User: The target is acylphosphatase from Bacteria candidate phyla: MKTYEILVKGYVQGVGFRYFVQRLAKKIGVKGYVKNLYSGDVLIIAQGENFQLEDFLKRVKTEHPYAEVNEMLIKEIQSSEFDDFTIEY

The starting nanobody, numbered sequentially, is: QVQLVESGGGSVQAGGSLRLSCAASGQTLLLLLMGWFRQAPGKEREGVAALDTLDGKTYYADSVKGRFTVSLDNAKNTVYLQMNSLKPEDTALYYCAAAQLFTIRPLSPSKYEYWGQGTQVTVSA

Expert: All structures and binding effects here are computational predictions, not measurements.

User: The first mutant has L54S and T103D. The binder's L54, in CDR2, rests against target helix residues E54 and L57, while T103, in CDR3, hydrogen-bonds to target E71. Does the pair sacrifice predicted binding strength?

Expert: Yes, a great deal, and no reliable pose emerges. Serine gives up leucine's hydrophobic bulk, and aspartate would put a negative charge beside target E71. Either could be responsible. The starting design remains the template.

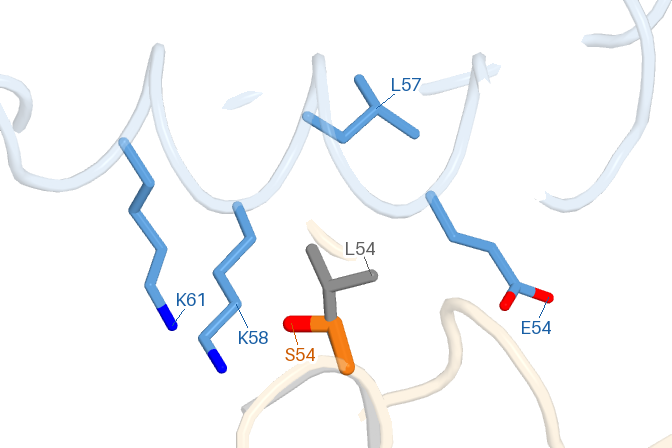
L54S overlaid on the template's pose near target E54, L57, K58 and K61, with the old side chain gray, the new one orange and target residues blue. Here and below, any dashes link polar atoms that lie close in one sampled model; some don't hold up in repeat predictions, and the text doesn't count them.

User: L30, in CDR1, touches target E54. F102 lies against target K61 and strand residues V69 to M72, with a backbone hydrogen bond to M72. Tell me what L30V, F102D and T103R do to predicted affinity.

Expert: They lower it sharply, leaving the placement uncertain. Arginine could in principle pair with target E71, but replacing a broad aromatic ring with a small acid may cost far more.

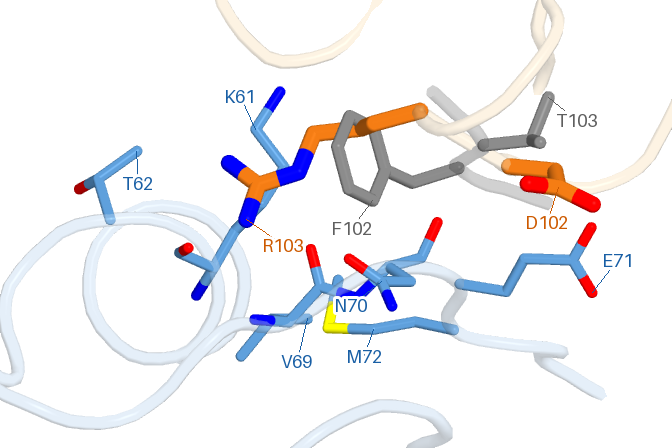
F102D and T103R overlaid on the template's pose near target K61 and V69 to M72.

User: L31 touches target Y4, D55 forms a salt bridge with target K61, and I104 meets target N70 through packing and a backbone hydrogen bond. Should L31A, D55Y and I104L go into the affinity-maturation round?

Expert: No; they seem to undermine predicted binding badly. The complex is too uncertain to read, though losing the charge partner for target K61 and shrinking L31 are both plausible costs.

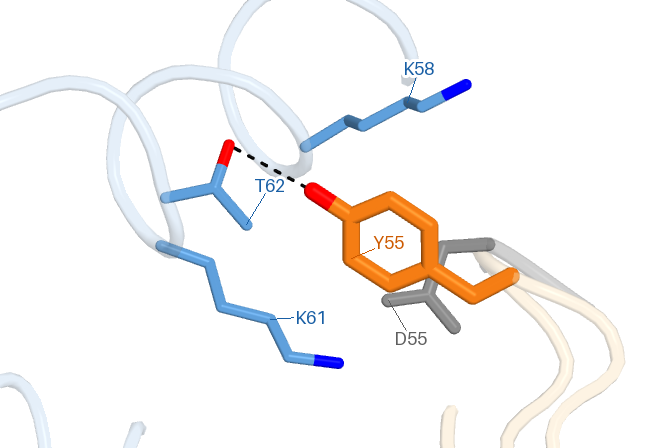
D55Y beside target K58, K61 and T62.

User: D52, in CDR2, also forms a salt bridge with target K61. Up, down, or flat: predicted binding after D52Y and L54F?

Expert: Far down, with no dependable docking. Phenylalanine may fit the target helix less well than leucine, but its effect cannot be separated from that of D52Y.

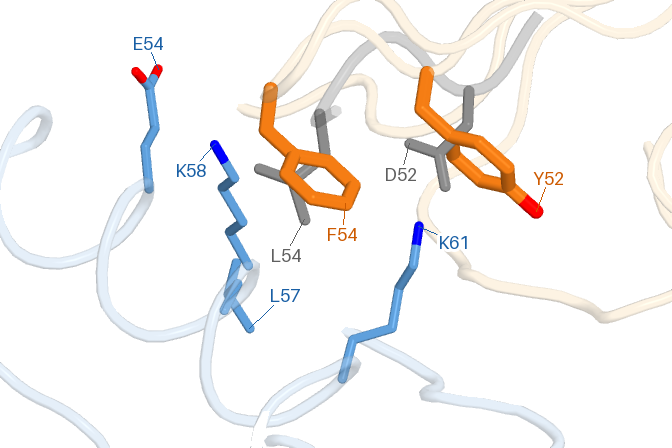
L54F and D52Y beside target E54, L57, K58 and K61.

User: Q100, in CDR3, makes a backbone hydrogen bond with target I74. Does Q100I, together with L54Y at the helix, sacrifice predicted strength?

Expert: Yes, heavily, and the pose is unresolved. Isoleucine can still make backbone bonds, so suspicion falls somewhat more on another bulky ring replacing L54.

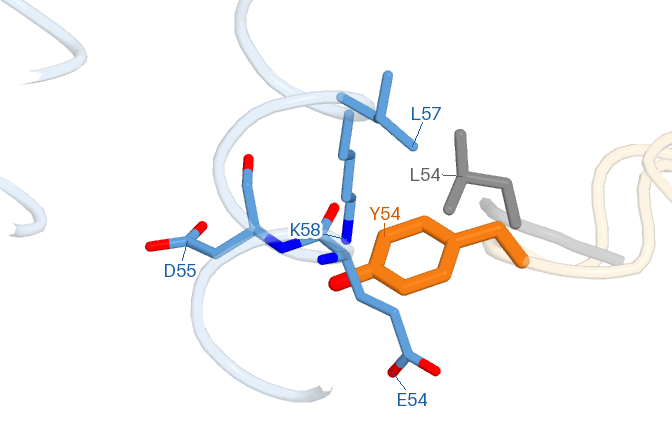
L54Y overlaid on the template's pose near target E54, D55, L57 and K58.

User: Tell me what L30I and F102Y do to predicted affinity. L30 touches target E54, and F102 spans target K61 and the strand.

Expert: They raise it, and this mutant becomes the template. I30 keeps target E54 and also reaches Y4 and I74, while Y102 preserves the old ring's contacts. The binder's L32 picks up target I74 as L31 leaves Y4. Better hydrophobic packing by CDR1 is a likely explanation, though neither mutation is tested alone.

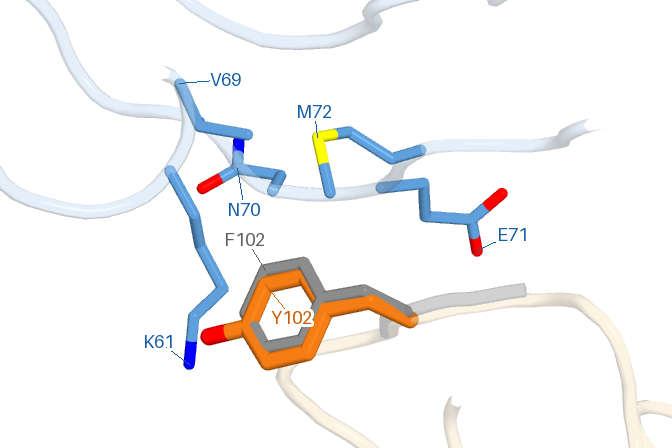
F102Y beside target K61 and V69 to M72.

User: L29 only grazes target Y4 and E76, Q100 touches and backbone-bonds to target I74, and Y102 lies along K61 and the strand. Should L29I, Q100H and Y102F go into the maturation round?

Expert: Yes; they seem to boost predicted binding, so all join the template. H100 and F102 keep the backbone bonds, but F102 now leans on target I74, and I29 has no lasting contact. L31 regains target Y4, while I30 loses it and L32 loses I74. These contacts do not explain the gain.

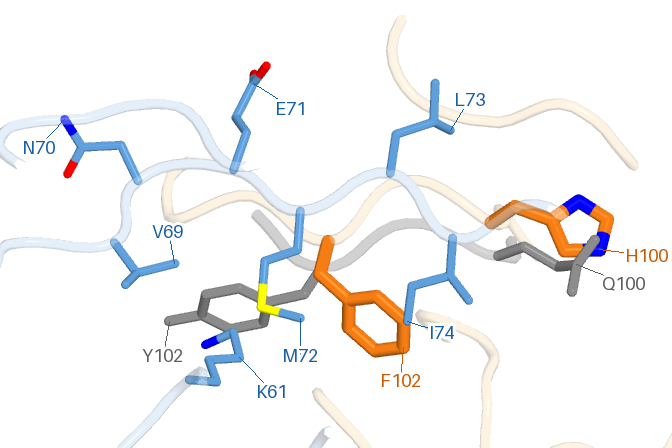
Y102F and Q100H beside target K61 and V69 to I74.

User: I30 touches target E54, L54 now rests on target L57, K58 and K61, and L101 covers target E71 and L73. Up, down, or flat: predicted binding after I30T, L54E and L101I?

Expert: Steeply down, without a trustworthy pose. Glutamate might seem suited to the nearby lysines, but they also offer long hydrocarbon stems, which leucine probably covers better. I30T sheds hydrophobic surface too.

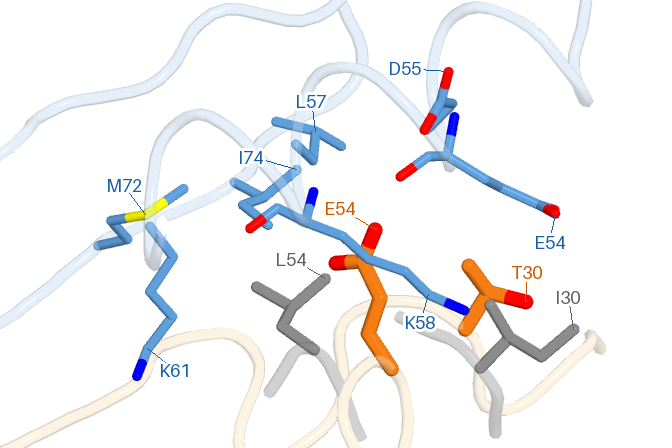
L54E and I30T overlaid on the template's pose near target E54, L57, K58 and K61.

User: I30 sits against target E54, and L31 against target Y4. Do I30N and L31Y sacrifice predicted strength?

Expert: Yes, substantially. Y31 still touches target Y4 and F102 gains K61, but N30 makes no stable contact. That suggests a small polar amide is a poor substitute for isoleucine here.

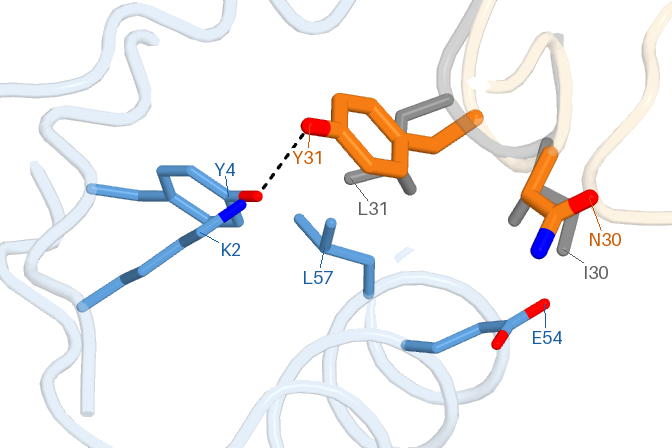
L31Y and I30N beside target K2, Y4, E54 and L57.

User: L54 lies on the target helix, F102 touches target I74 and bonds to M72, and I104 sits against target N70. Tell me what L54Q, F102H and I104N do to predicted affinity.

Expert: They lower it greatly, and no clear binding mode remains. Each makes a hydrophobic position more polar, probably weakening the packing on both helix and strand.

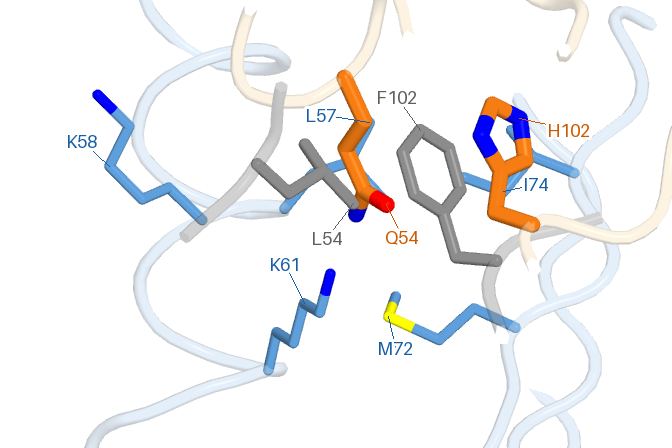
L54Q and F102H beside target L57, K58, K61, M72 and I74.

User: I29 has no regular partner, L54 covers target L57, K58 and K61, and H100 backbone-bonds to target I74. Should I29S, L54V and H100N go into the maturation round?

Expert: No; predicted binding suffers severely. N100 adds a hydrogen bond to the backbone of target I74, and S29 brushes K2, Y4 and E76. However, V54 retains only target K58, while I30 and L31 lose their contacts. Valine may be too short to span the helix surface.

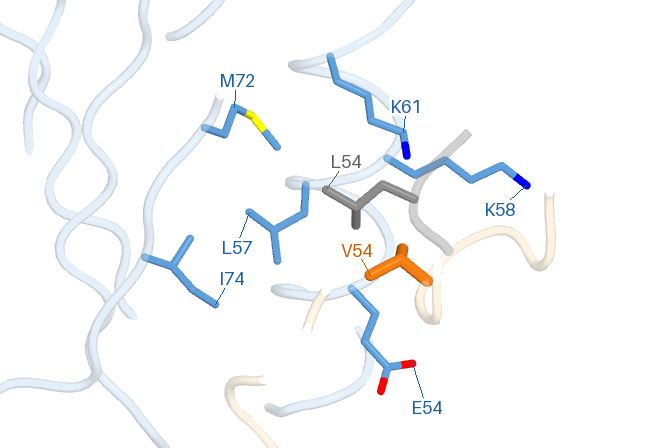
L54V beside target E54, L57, K58 and K61.

User: L31 touches target Y4, while H100 and I104 backbone-bond to target I74 and N70. Up, down, or flat: predicted binding after L31F, H100F and I104D?

Expert: Well down, with no credible pose. Aspartate removes the hydrophobic side chain beside target N70 and brings charge near E71, and the new rings may crowd their neighbors. The cause stays open.

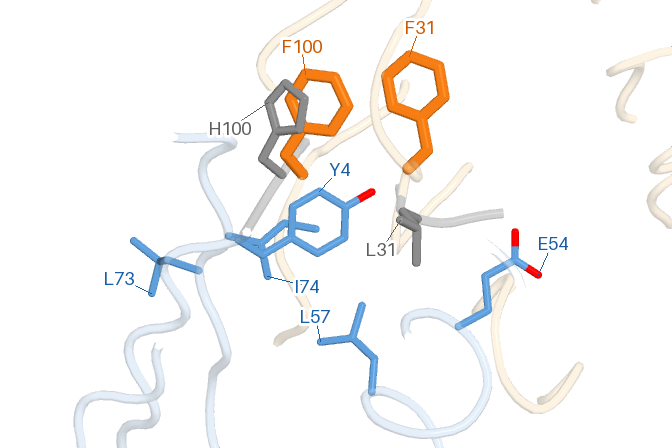
H100F and L31F beside target Y4, L73 and I74.

User: L54 rests on the target helix, L101 on target E71 and L73, and F102 on target I74. Do L54V, L101Y and F102Y sacrifice predicted strength?

Expert: Yes, by a wide margin. Y101 hydrogen-bonds to target E71, Y102 reaches K61, N70 and E71, and I29 gains I74 to E76. But K111, in CDR3, loses its salt bridge to target E71, T103 loses its packing there, and V54 again touches only K58. Valine's shorter reach and the disruption around E71 may outweigh the additions.

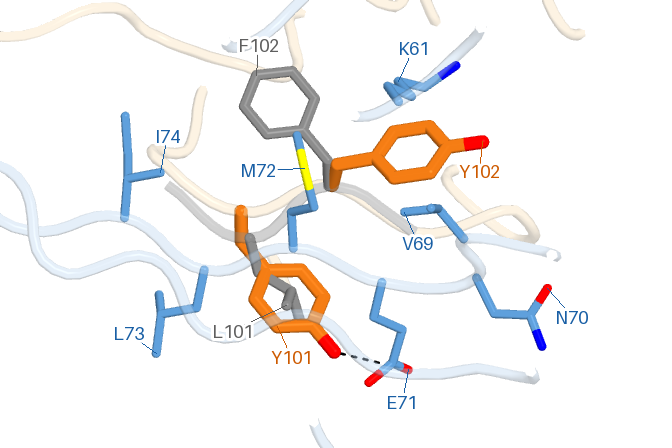
F102Y and L101Y beside target K61 and V69 to I74.

User: I30 touches target E54, F102 touches target I74, and K111 pairs with target E71. Tell me what I30D, F102Y and K111R do to predicted affinity.

Expert: They lower it drastically, and the docking becomes unreliable. Y102 has appeared in an improved design and arginine keeps the positive charge, so the likeliest problem is D30, an acid facing target E54.

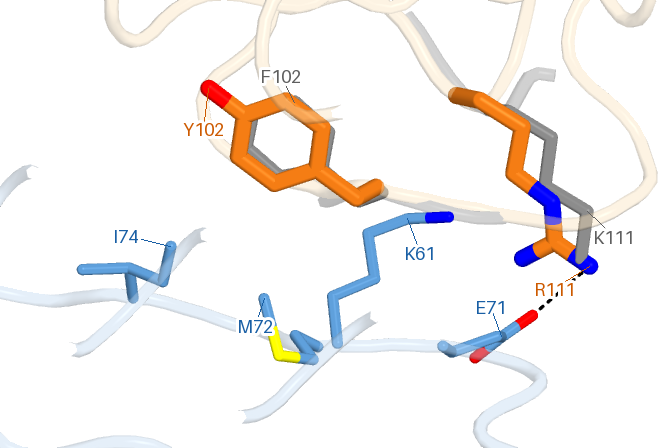
F102Y and K111R beside target K61, E71, M72 and I74.

User: L54 covers target L57, K58 and K61, and D55 pairs with that K61. Should L54R and D55G go into the maturation round?

Expert: No; predicted binding falls a long way, with no convincing pose. Adding a positive charge and removing a negative one beside the target's lysines probably turns attraction into repulsion.

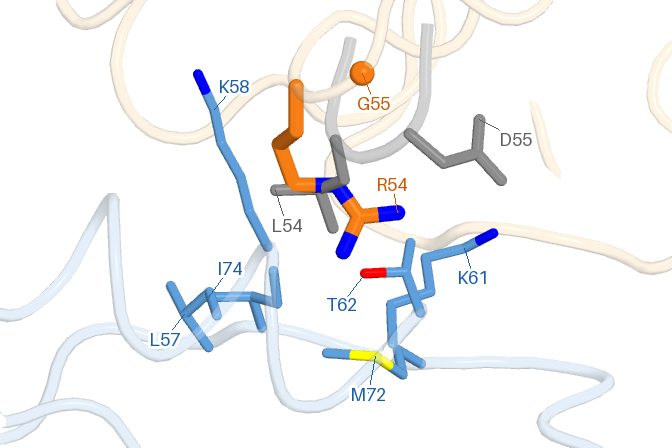
L54R and D55G overlaid on the template's pose near target L57, K58 and K61.

User: D52 pairs with target K61, F102 touches target I74, and E113, in CDR3, has no consistent contact. Up, down, or flat: predicted binding after D52Y, F102Y and E113D?

Expert: Up, and all enter the template. Y52 trades the salt bridge for packing against target K61, and Y102 covers K61 and N70 to M72. D113 stays clear of the target. The binder's T28 gains a backbone hydrogen bond to target K2, and I29 settles on Y4 and I74 as L31 leaves Y4.

Rings against the lysine's stem may help while D55 supplies the opposite charge. The earlier loss with D52Y may therefore reflect L54F or the different template.

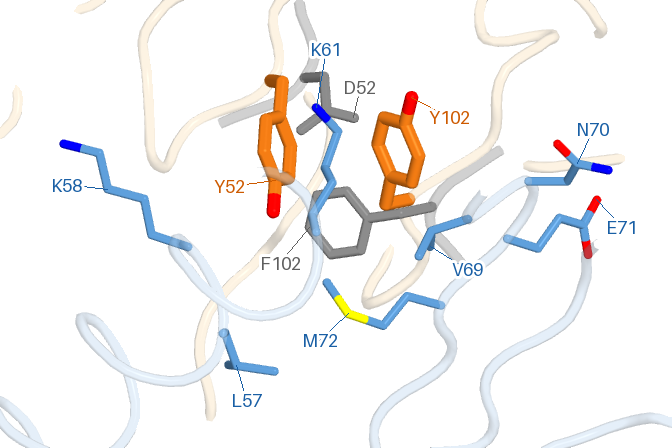
F102Y and D52Y beside target K61 and V69 to M72.

User: I29 now touches target Y4 and I74 to E76, Y52 rests on target K61, and P106, in CDR3, makes no steady contact. Do I29G, Y52F and P106A sacrifice predicted strength?

Expert: No, predicted strength improves, making this the template. G29 only skims target Y4 and T28 loses its bond, but I30 gains target Y4, L57 and I74. F52 stays on K61, and A106 remains out of contact. Glycine may give CDR1 the room or flexibility to seat I30, although the other mutations could contribute.

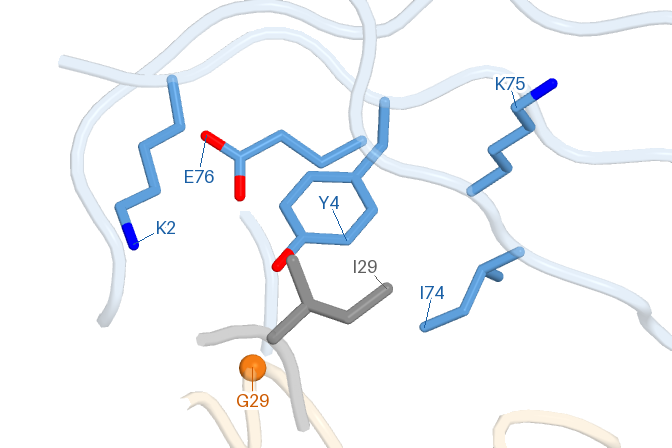
I29G beside target K2, Y4 and I74 to E76.

User: G29 lightly touches target Y4, and F52 lies against target K61. Tell me what G29P and F52E do to predicted affinity.

Expert: They lower it considerably, so neither is kept. E52 forms a salt bridge with target K61, but P29 has no firm contact and I30 loses target L57. Proline may constrain the loop unfavorably, and the charge pair may not make up for the lost ring.

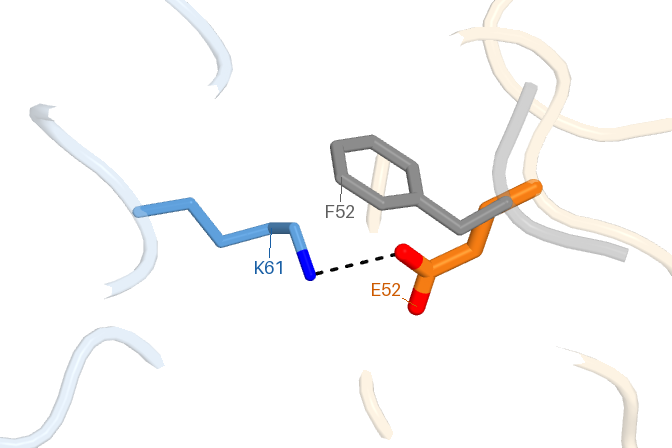
F52E beside target K61.

User: Which design is best overall, and what does this target want?

Expert: The best carries L29G, L30I, D52F, Q100H, F102Y, P106A and E113D relative to the start. It has a confidently modelled interface and far better predicted binding: QVQLVESGGGSVQAGGSLRLSCAASGQTGILLLMGWFRQAPGKEREGVAALFTLDGKTYYADSVKGRFTVSLDNAKNTVYLQMNSLKPEDTALYYCAAAHLYTIRALSPSKYDYWGQGTQVTVSA

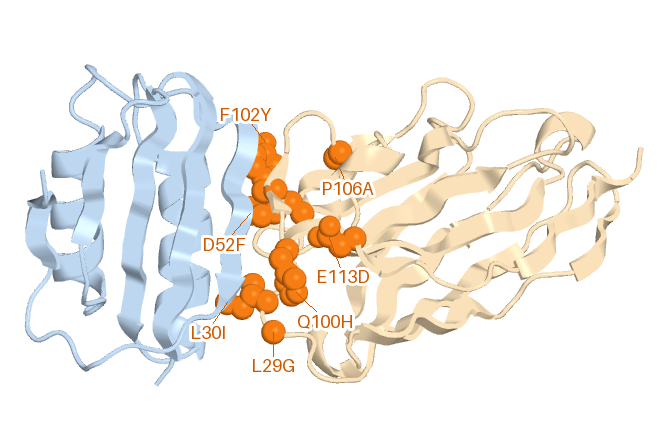
The final complex, with the target pale blue, the binder pale orange and side chains that differ from the start as orange spheres.

The predictions favor a CDR3 that pairs with the target strand, through backbone bonds from H100, Y102 and I104 to target I74, M72 and N70. Position 102 suits phenylalanine or tyrosine, while L101, T103 and K111 give target E71 packing, a hydrogen bond and a salt bridge.

At the helix, they favor leucine at binder position 54, a ring at 52 against target K61, and D55 to balance that lysine's charge. In CDR1, they favor isoleucine at 30, reaching target Y4, E54, L57 and I74, with glycine before it and L32 also on I74.

They argue against replacing L54, putting polar residues at 30 or 104, removing D55's charge, or placing acids near target E54 and E71. Because the mutations always come in combination, each of these preferences is an inference.